# Mutating a minibinder against L-2-amino-thiazoline-4-carboxylic acid hydrolase

Our target was L-2-amino-thiazoline-4-carboxylic acid hydrolase from Eubacteriales: MIKNEPKKYVGDYNVDAVRDAYENRGRWYYFLVKEGLEQGLPLEFARDAMHEAGLFLGKSRFNGIDNLKDFADEFMTYGVEKVNEGEVVKLSEEEFEVDLGYCPLVNAWQKLEQDEKFLADICDICMEMDRGIAESLGMSMDLKATIASGCGKCTMCFKK

We began with this minibinder: QLPTKKIADSLLKLLERIGKQSDISPETFKKLISDVKKMVKVKSKKEVLKFILNFVANGFKFF

Backbone model:
Amino acid sequence: MIKNEPKKYVGDYNVDAVRDAYENRGRWYYFLVKEGLEQGLPLEFARDAMHEAGLFLGKSRFNGIDNLKDFADEFMTYGVEKVNEGEVVKLSEEEFEVDLGYCPLVNAWQKLEQDEKFLADICDICMEMDRGIAESLGMSMDLKATIASGCGKCTMCFKK
Amino acid sequence: QLPTKKIADSLLKLLERIGKQSDISPETFKKLISDVKKMVKVKSKKEVLKFILNFVANGFKFF
């Protein structure tokens, strides 16, 4: 059972507005993935696209970062902290772990899709972007838990 | 394989449909449509869809 309710910043005008924008991007993602499947592409075509986006972001937004402290400083944006209710769980020279308490993408997807396995799959594919960012910086990202798979939170662990 | 005209029109209709529910600026949306119109002439349907997904990905967490 997917549990995904915002617990923080509800009613904050800017957070609500960005959450709405993220939901809109989530709808784009969902319909484009479904269009690819309708056109006969395997679902993994979307993983390739997300991975390429992550490699680009690593070489642009995260360019020159070579340690987890600086990475965490850049990664913990307004979106991650406020919109996704992100909280740093661990931060060392070898490990940066963050919990996300709410996902507007999953909120939008649940209104369109009933197949919980599919929701978990497209969520994991979407997070390939974060794996691509990590890869571009000589790091790895392990997705230990997702809201879309029923864990009640997302847990991302970046290791160097 | 290049998309047929029918497939290209279907992709553009999908973009217009979801773009009506979008907070993306009209200029940015026009650019996306223009790029897709060019790509459907020389790129496979897989490459066009990957481009559009890549475009969408850039706003997920890093506003």

The structures and binding effects described here, however plausible, were computed rather than measured.

## Gln21Val

Our first mutant, Gln21Val in helix 1, was predicted to weaken binding. The glutamine's backbone had hydrogen-bonded to target Asn24, and with valine the binder could not be placed reliably. Valine also has a backbone to offer, so perhaps its branched side chain suited the helix poorly.

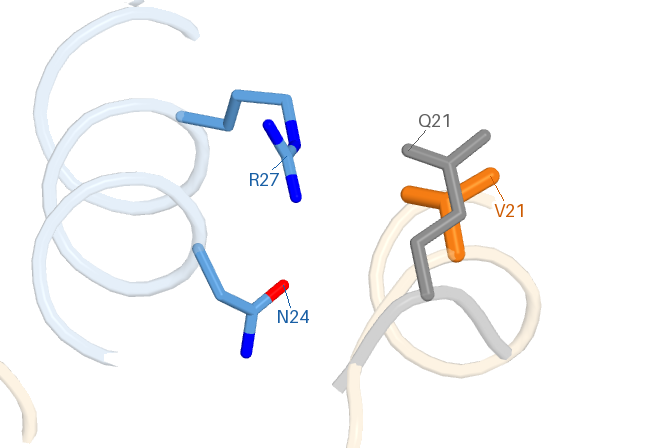
Gln21Val near target Asn24 and Arg27, with the old side chain gray, the new one orange and target residues blue. Dashes in these pictures mark polar contacts in a single prediction; the description keeps to bonds found in a majority of the models.

## Lys45Gln+Ile52Tyr+Asn54Phe

The calculation disfavored Lys45Gln+Ile52Tyr+Asn54Phe. In the parent, these helix 3 positions met target Gln39, Leu32 and Ala53, respectively. The mutant had no dependable pose; the new rings may have crowded the interface, but we cannot blame any one mutation.

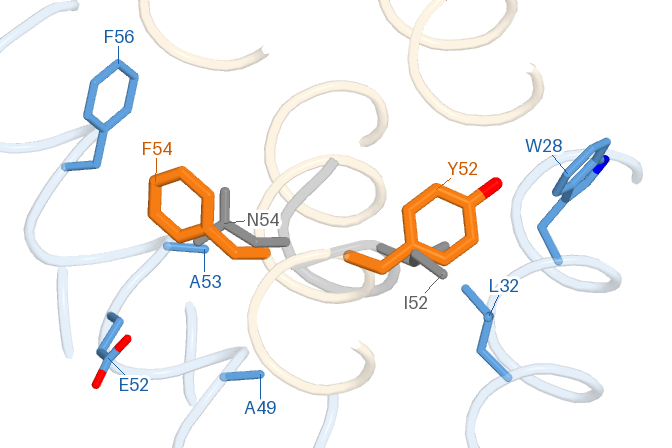
Asn54Phe and Ile52Tyr near target Trp28, Leu32, Glu52 and Ala53.

## Leu14Trp

Predicted binding was reduced by Leu14Trp in helix 1. Leucine had rested against target Glu35, whereas tryptophan left the binder's placement uncertain. Its large ring was possibly too bulky to fit between the helices.

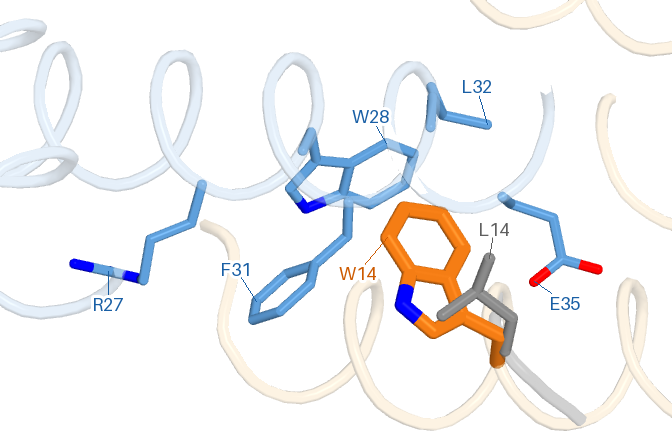
Leu14Trp beside target Phe31, Leu32 and Glu35.

## Gln21Phe+Val56Ala+Phe63Arg

With Gln21Phe+Val56Ala+Phe63Arg, predicted binding was essentially unchanged, so the parent stayed. Phe21 kept the backbone hydrogen bond to target Asn24, and Ala56 still touched target Trp28. At the tail, Arg63 exchanged packing against target Val18 for a backbone hydrogen bond to target Arg61 and a salt bridge with target Asp130. Notice that binder Lys61 lost its own bridge to that aspartate, so gains and losses may have cancelled.

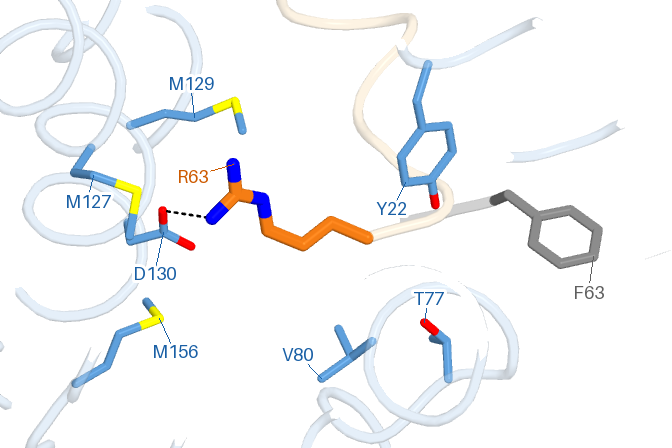
Phe63Arg near target Tyr22 and Asp130, with the old binder laid onto the new pose.

## Ser22Leu

Ser22Leu, in the loop after helix 1, was predicted to impair binding. Serine had sat against target Trp28, and no convincing complex emerged with leucine. This turn may need a small or polar side chain.

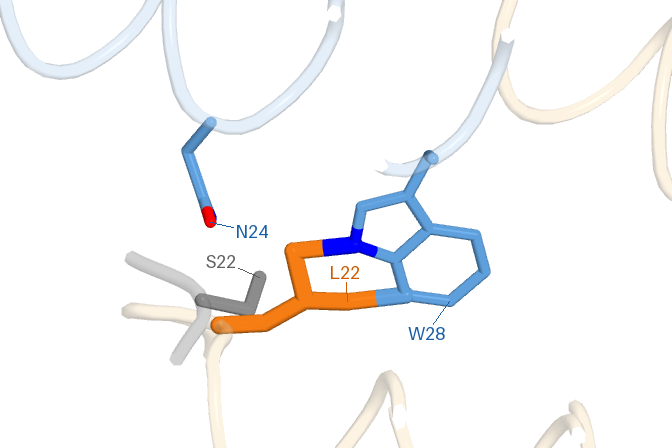
Ser22Leu beside target Asn24 and Trp28.

## Ala57Ile

Ala57Ile in helix 3 left predicted binding about the same and was not kept. Alanine had touched target Met50, and isoleucine reached target Tyr29 and Met129 as well. But binder Phe60 lost target Tyr29 and Cys126, suggesting that the larger side chain mostly redistributed the hydrophobic packing.

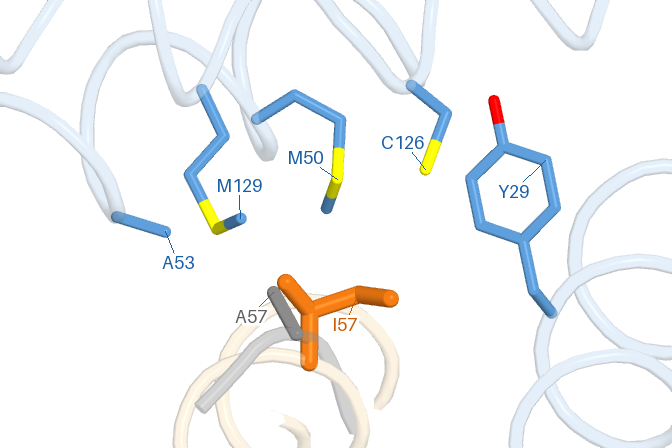
Ala57Ile among target Tyr29, Met50 and Met129.

## Phe63Gln

Phe63Gln was favored by the calculation and became the parent. The terminal phenylalanine had leaned on target Val18, while glutamine only grazed target Tyr22, Arg25 and Gly79. So where was the gain? Possibly nearby, since the backbones of binder Val56 and Phe62 acquired hydrogen bonds to target Arg25 and Arg61, respectively.

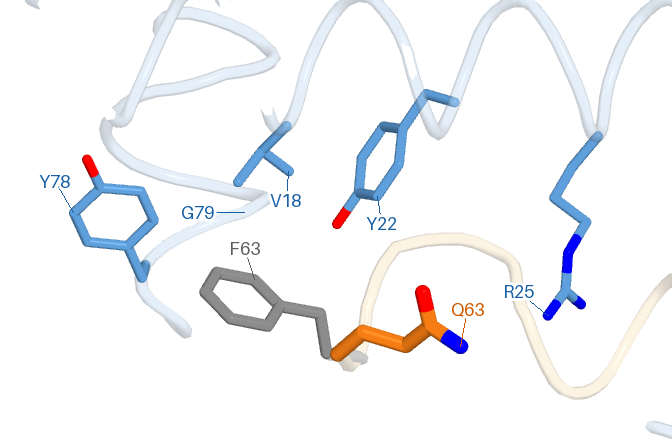
Phe63Gln near target Val18, Tyr22, Arg25 and Gly79.

## Leu32Lys

The helix 2 mutant Leu32Lys was expected to be a far weaker binder. The binder's leucine had packed against target Trp28, and lysine yielded no trustworthy pose. Burying a charge is costly, and here it could have disturbed either the interface or the binder's own core.

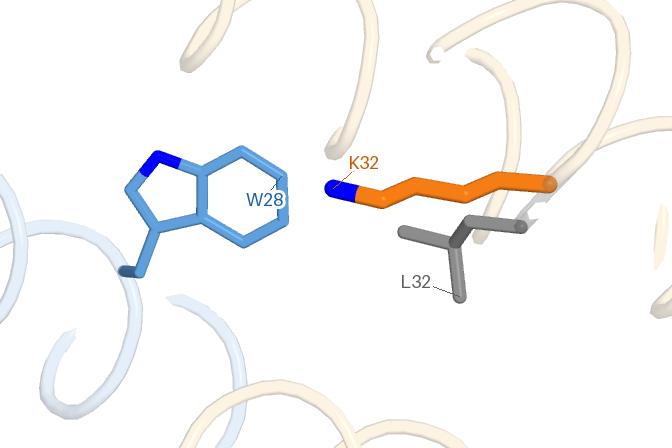
Binder mutation Leu32Lys beside target Trp28.

## Phe60Leu

Predicted binding hardly moved with Phe60Leu, and the parent was retained. In the tail, leucine kept target Arg25 and Leu105 but gave up the ring's contacts with target Tyr29, Met50 and Cys126. Apparently a smaller hydrophobic side chain sufficed.

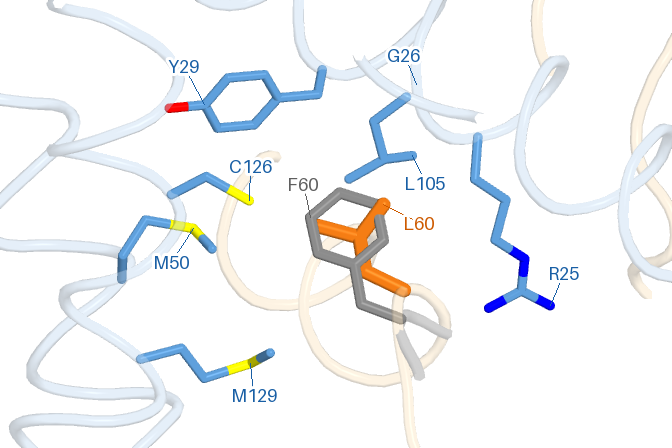
Phe60Leu among target Arg25, Tyr29, Met50, Leu105 and Cys126.

## Phe29Ala

Phe29Ala in helix 2 was disfavored by the calculation. The ring had contacted target Trp28, and without it the docking became uncertain. Alanine may have left a cavity, at the interface or between the binder's helices.

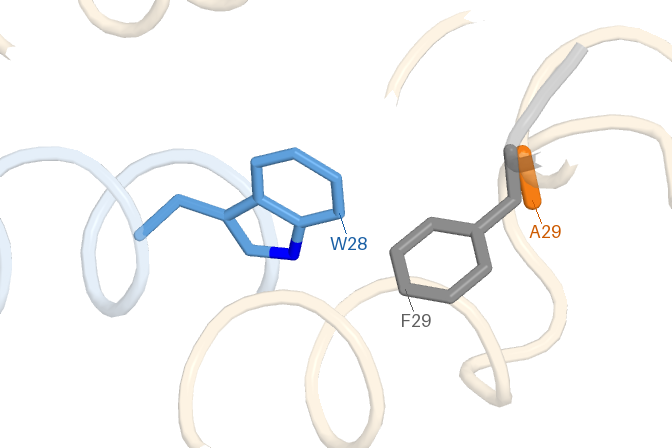
Phe29Ala beside target Trp28.

## Phe62Gln

Phe62Gln made no real difference to predicted binding and was set aside. This tail ring had nestled among the target's Leu57, Arg61, Phe62, Phe75 and Ile133, whereas glutamine found no lasting partner. The contacts do not readily explain why that loss cost so little.

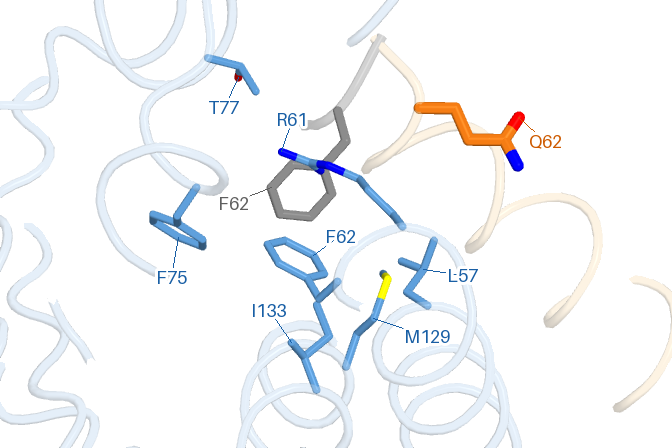
Binder mutation Phe62Gln near target Leu57, Arg61, Phe62, Phe75 and Ile133.

## Gly19Val+Ala57Gly+Asn58Trp

Gly19Val+Ala57Gly+Asn58Trp was predicted to weaken binding greatly. In the parent, Gly19 skimmed target Trp28, Ala57 lay against target Met50, and Asn58 brushed target Arg25, Phe56 and Leu57. The mutant could not be positioned with confidence. Added bulk or a helix-loosening glycine might have been responsible, but we cannot separate them.

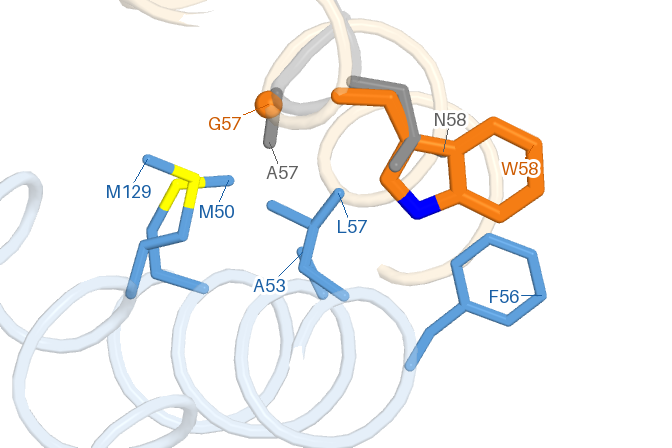
Asn58Trp and Ala57Gly near target Met50, Phe56 and Leu57.

## Asn54Arg

Asn54Arg in helix 3 was predicted to strengthen binding greatly, and it joined Gln63 in the parent. Asparagine had touched target Ala53. Arginine lay against target Ala49 and Glu52 and formed a salt bridge with the glutamate. Its reach and positive charge plausibly suited this acidic spot, even though binder Asp23 lost a bridge to target Arg25.

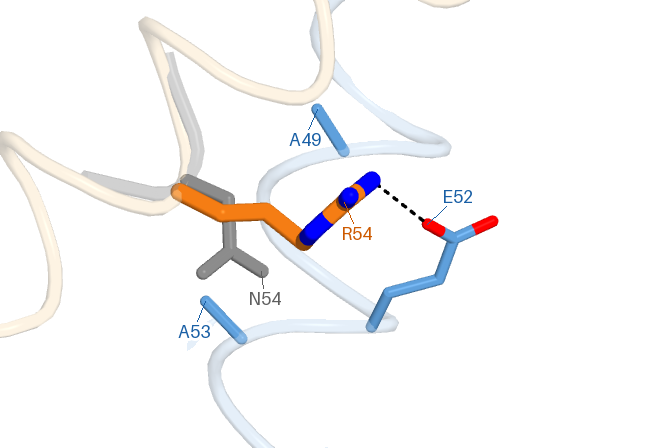
Asn54Arg beside target Ala49, Glu52 and Ala53.

## Leu14His+Ala57Gly+Phe60Pro

Predicted binding was sharply reduced by Leu14His+Ala57Gly+Phe60Pro. The parent's Leu14 had met target Phe31 and Glu35, its Ala57 target Met50, and its Phe60 target Arg25 and Trp28. No reliable arrangement remained. Lost hydrophobic packing and altered backbone flexibility were both possible causes, with no single mutation isolated.

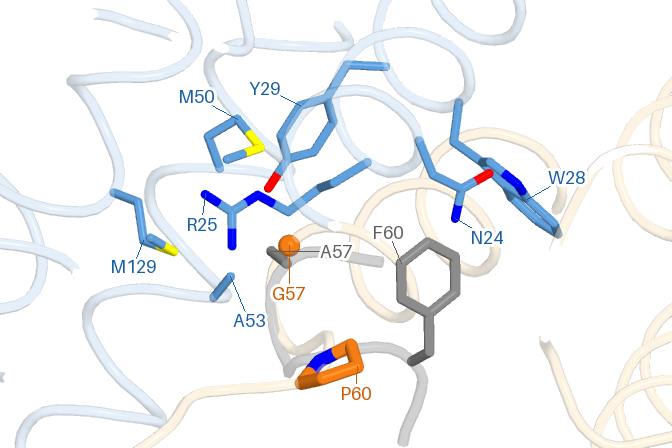
Phe60Pro and Ala57Gly near target Arg25, Trp28 and Met50, with the mutant laid onto the earlier design's pose.

## Lys46Val

Lys46Val in helix 3 was neutral in the calculation and was not carried forward. Valine touched target Leu41 and Phe45 just as lysine had, suggesting that this position needed a hydrocarbon surface more than a charge. Meanwhile, binder Lys50 switched its salt bridge from target Glu52 to Asp48.

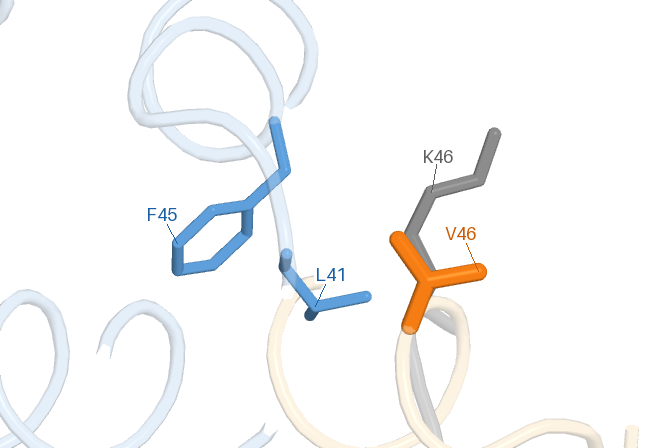
Lys46Val beside target Leu41 and Phe45.

## Ile7Gln+Leu11Ile+Ile18Leu

Ile7Gln+Leu11Ile+Ile18Leu, all in helix 1, was predicted to improve binding and became the parent. Gln7 kept the packing against target Gln39 and added a backbone hydrogen bond to it. Ile11 settled against that same residue, which leucine had only grazed, and Leu18 retained target Trp28 and Phe31.

Binder Leu14 also gained target Leu32, and binder Leu15 reached target Trp28 as binder Phe29 lost it. The helix may have seated more snugly, but the credit belongs to the whole set.

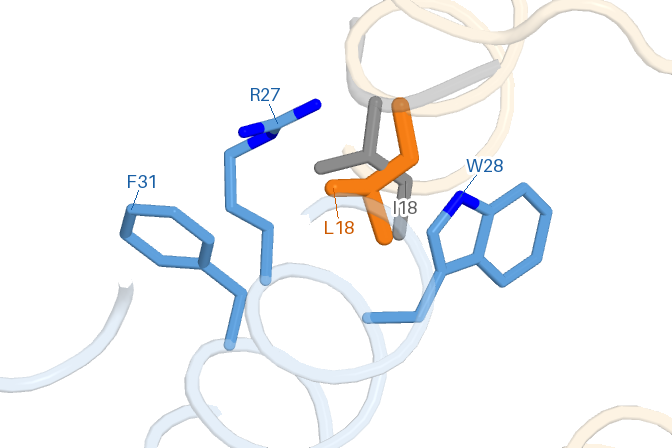
Ile18Leu near target Arg27, Trp28 and Phe31.

## Leu14Val

The Leu14Val mutant was expected to be a weaker binder. Valine still touched target Phe31 and Glu35 but no longer reached target Leu32. That shorter reach probably mattered, even though binder Phe29 regained target Trp28.

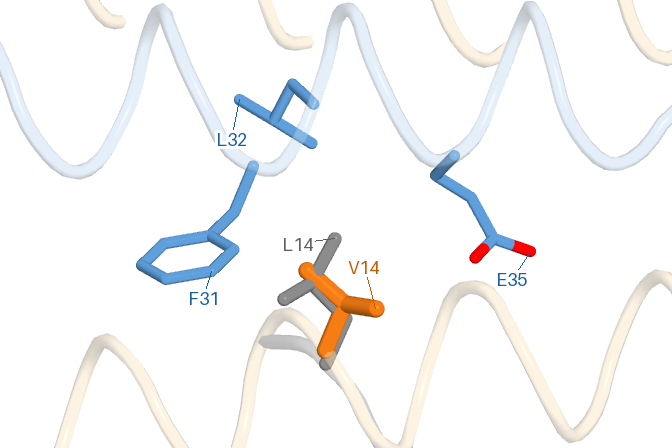
Leu14Val beside target Phe31, Leu32 and Glu35.

## Ile7Gln+Leu11Ile+Ile18Leu+Asn54Arg+Phe63Gln

Together, these mutations made our best design, which had a confidently modelled interface and was predicted to bind far more strongly than the start: QLPTKKQADSILKLLERLGKQSDISPETFKKLISDVKKMVKVKSKKEVLKFILRFVANGFKFQ

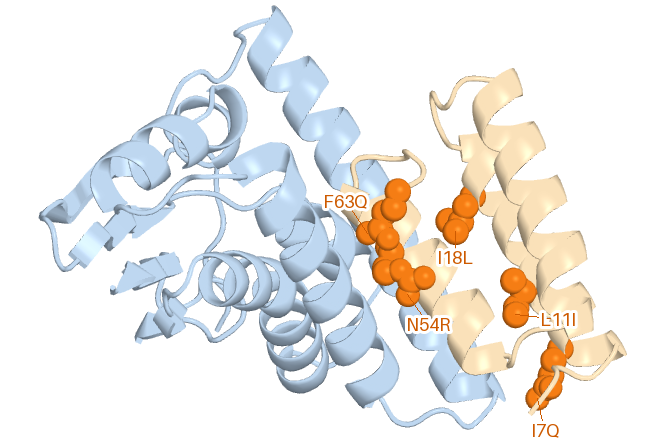
The final complex, with the target pale blue, the binder pale orange and side chains that differ from the start as orange spheres.

So what does this target want? The predictions favored a hydrophobic face against the target's Trp28, Tyr29, Phe31 and Leu32, supplied by the binder's Leu14, Leu15, Leu18, Leu32, Ile52, Leu53 and Val56. At position 14, leucine was preferred to both tryptophan and valine.

Around that face, they favored polar partners, above all a long, positive side chain at binder position 54, joining Lys50 opposite target Glu52. Binder Gln7 and Lys45 hydrogen-bonded to target Gln39, and binder Ser22 to target Asn24 and Trp28. In the tail, glutamine was preferred to phenylalanine at 63, while the rings at 60 and 62 were individually replaceable.

As for what to avoid in the binder, the calculation argued against lysine at 32 especially, and against alanine at 29, valine at 21 and leucine at 22. Glycine at 57 remained suspect, although it was only ever tried alongside other mutations.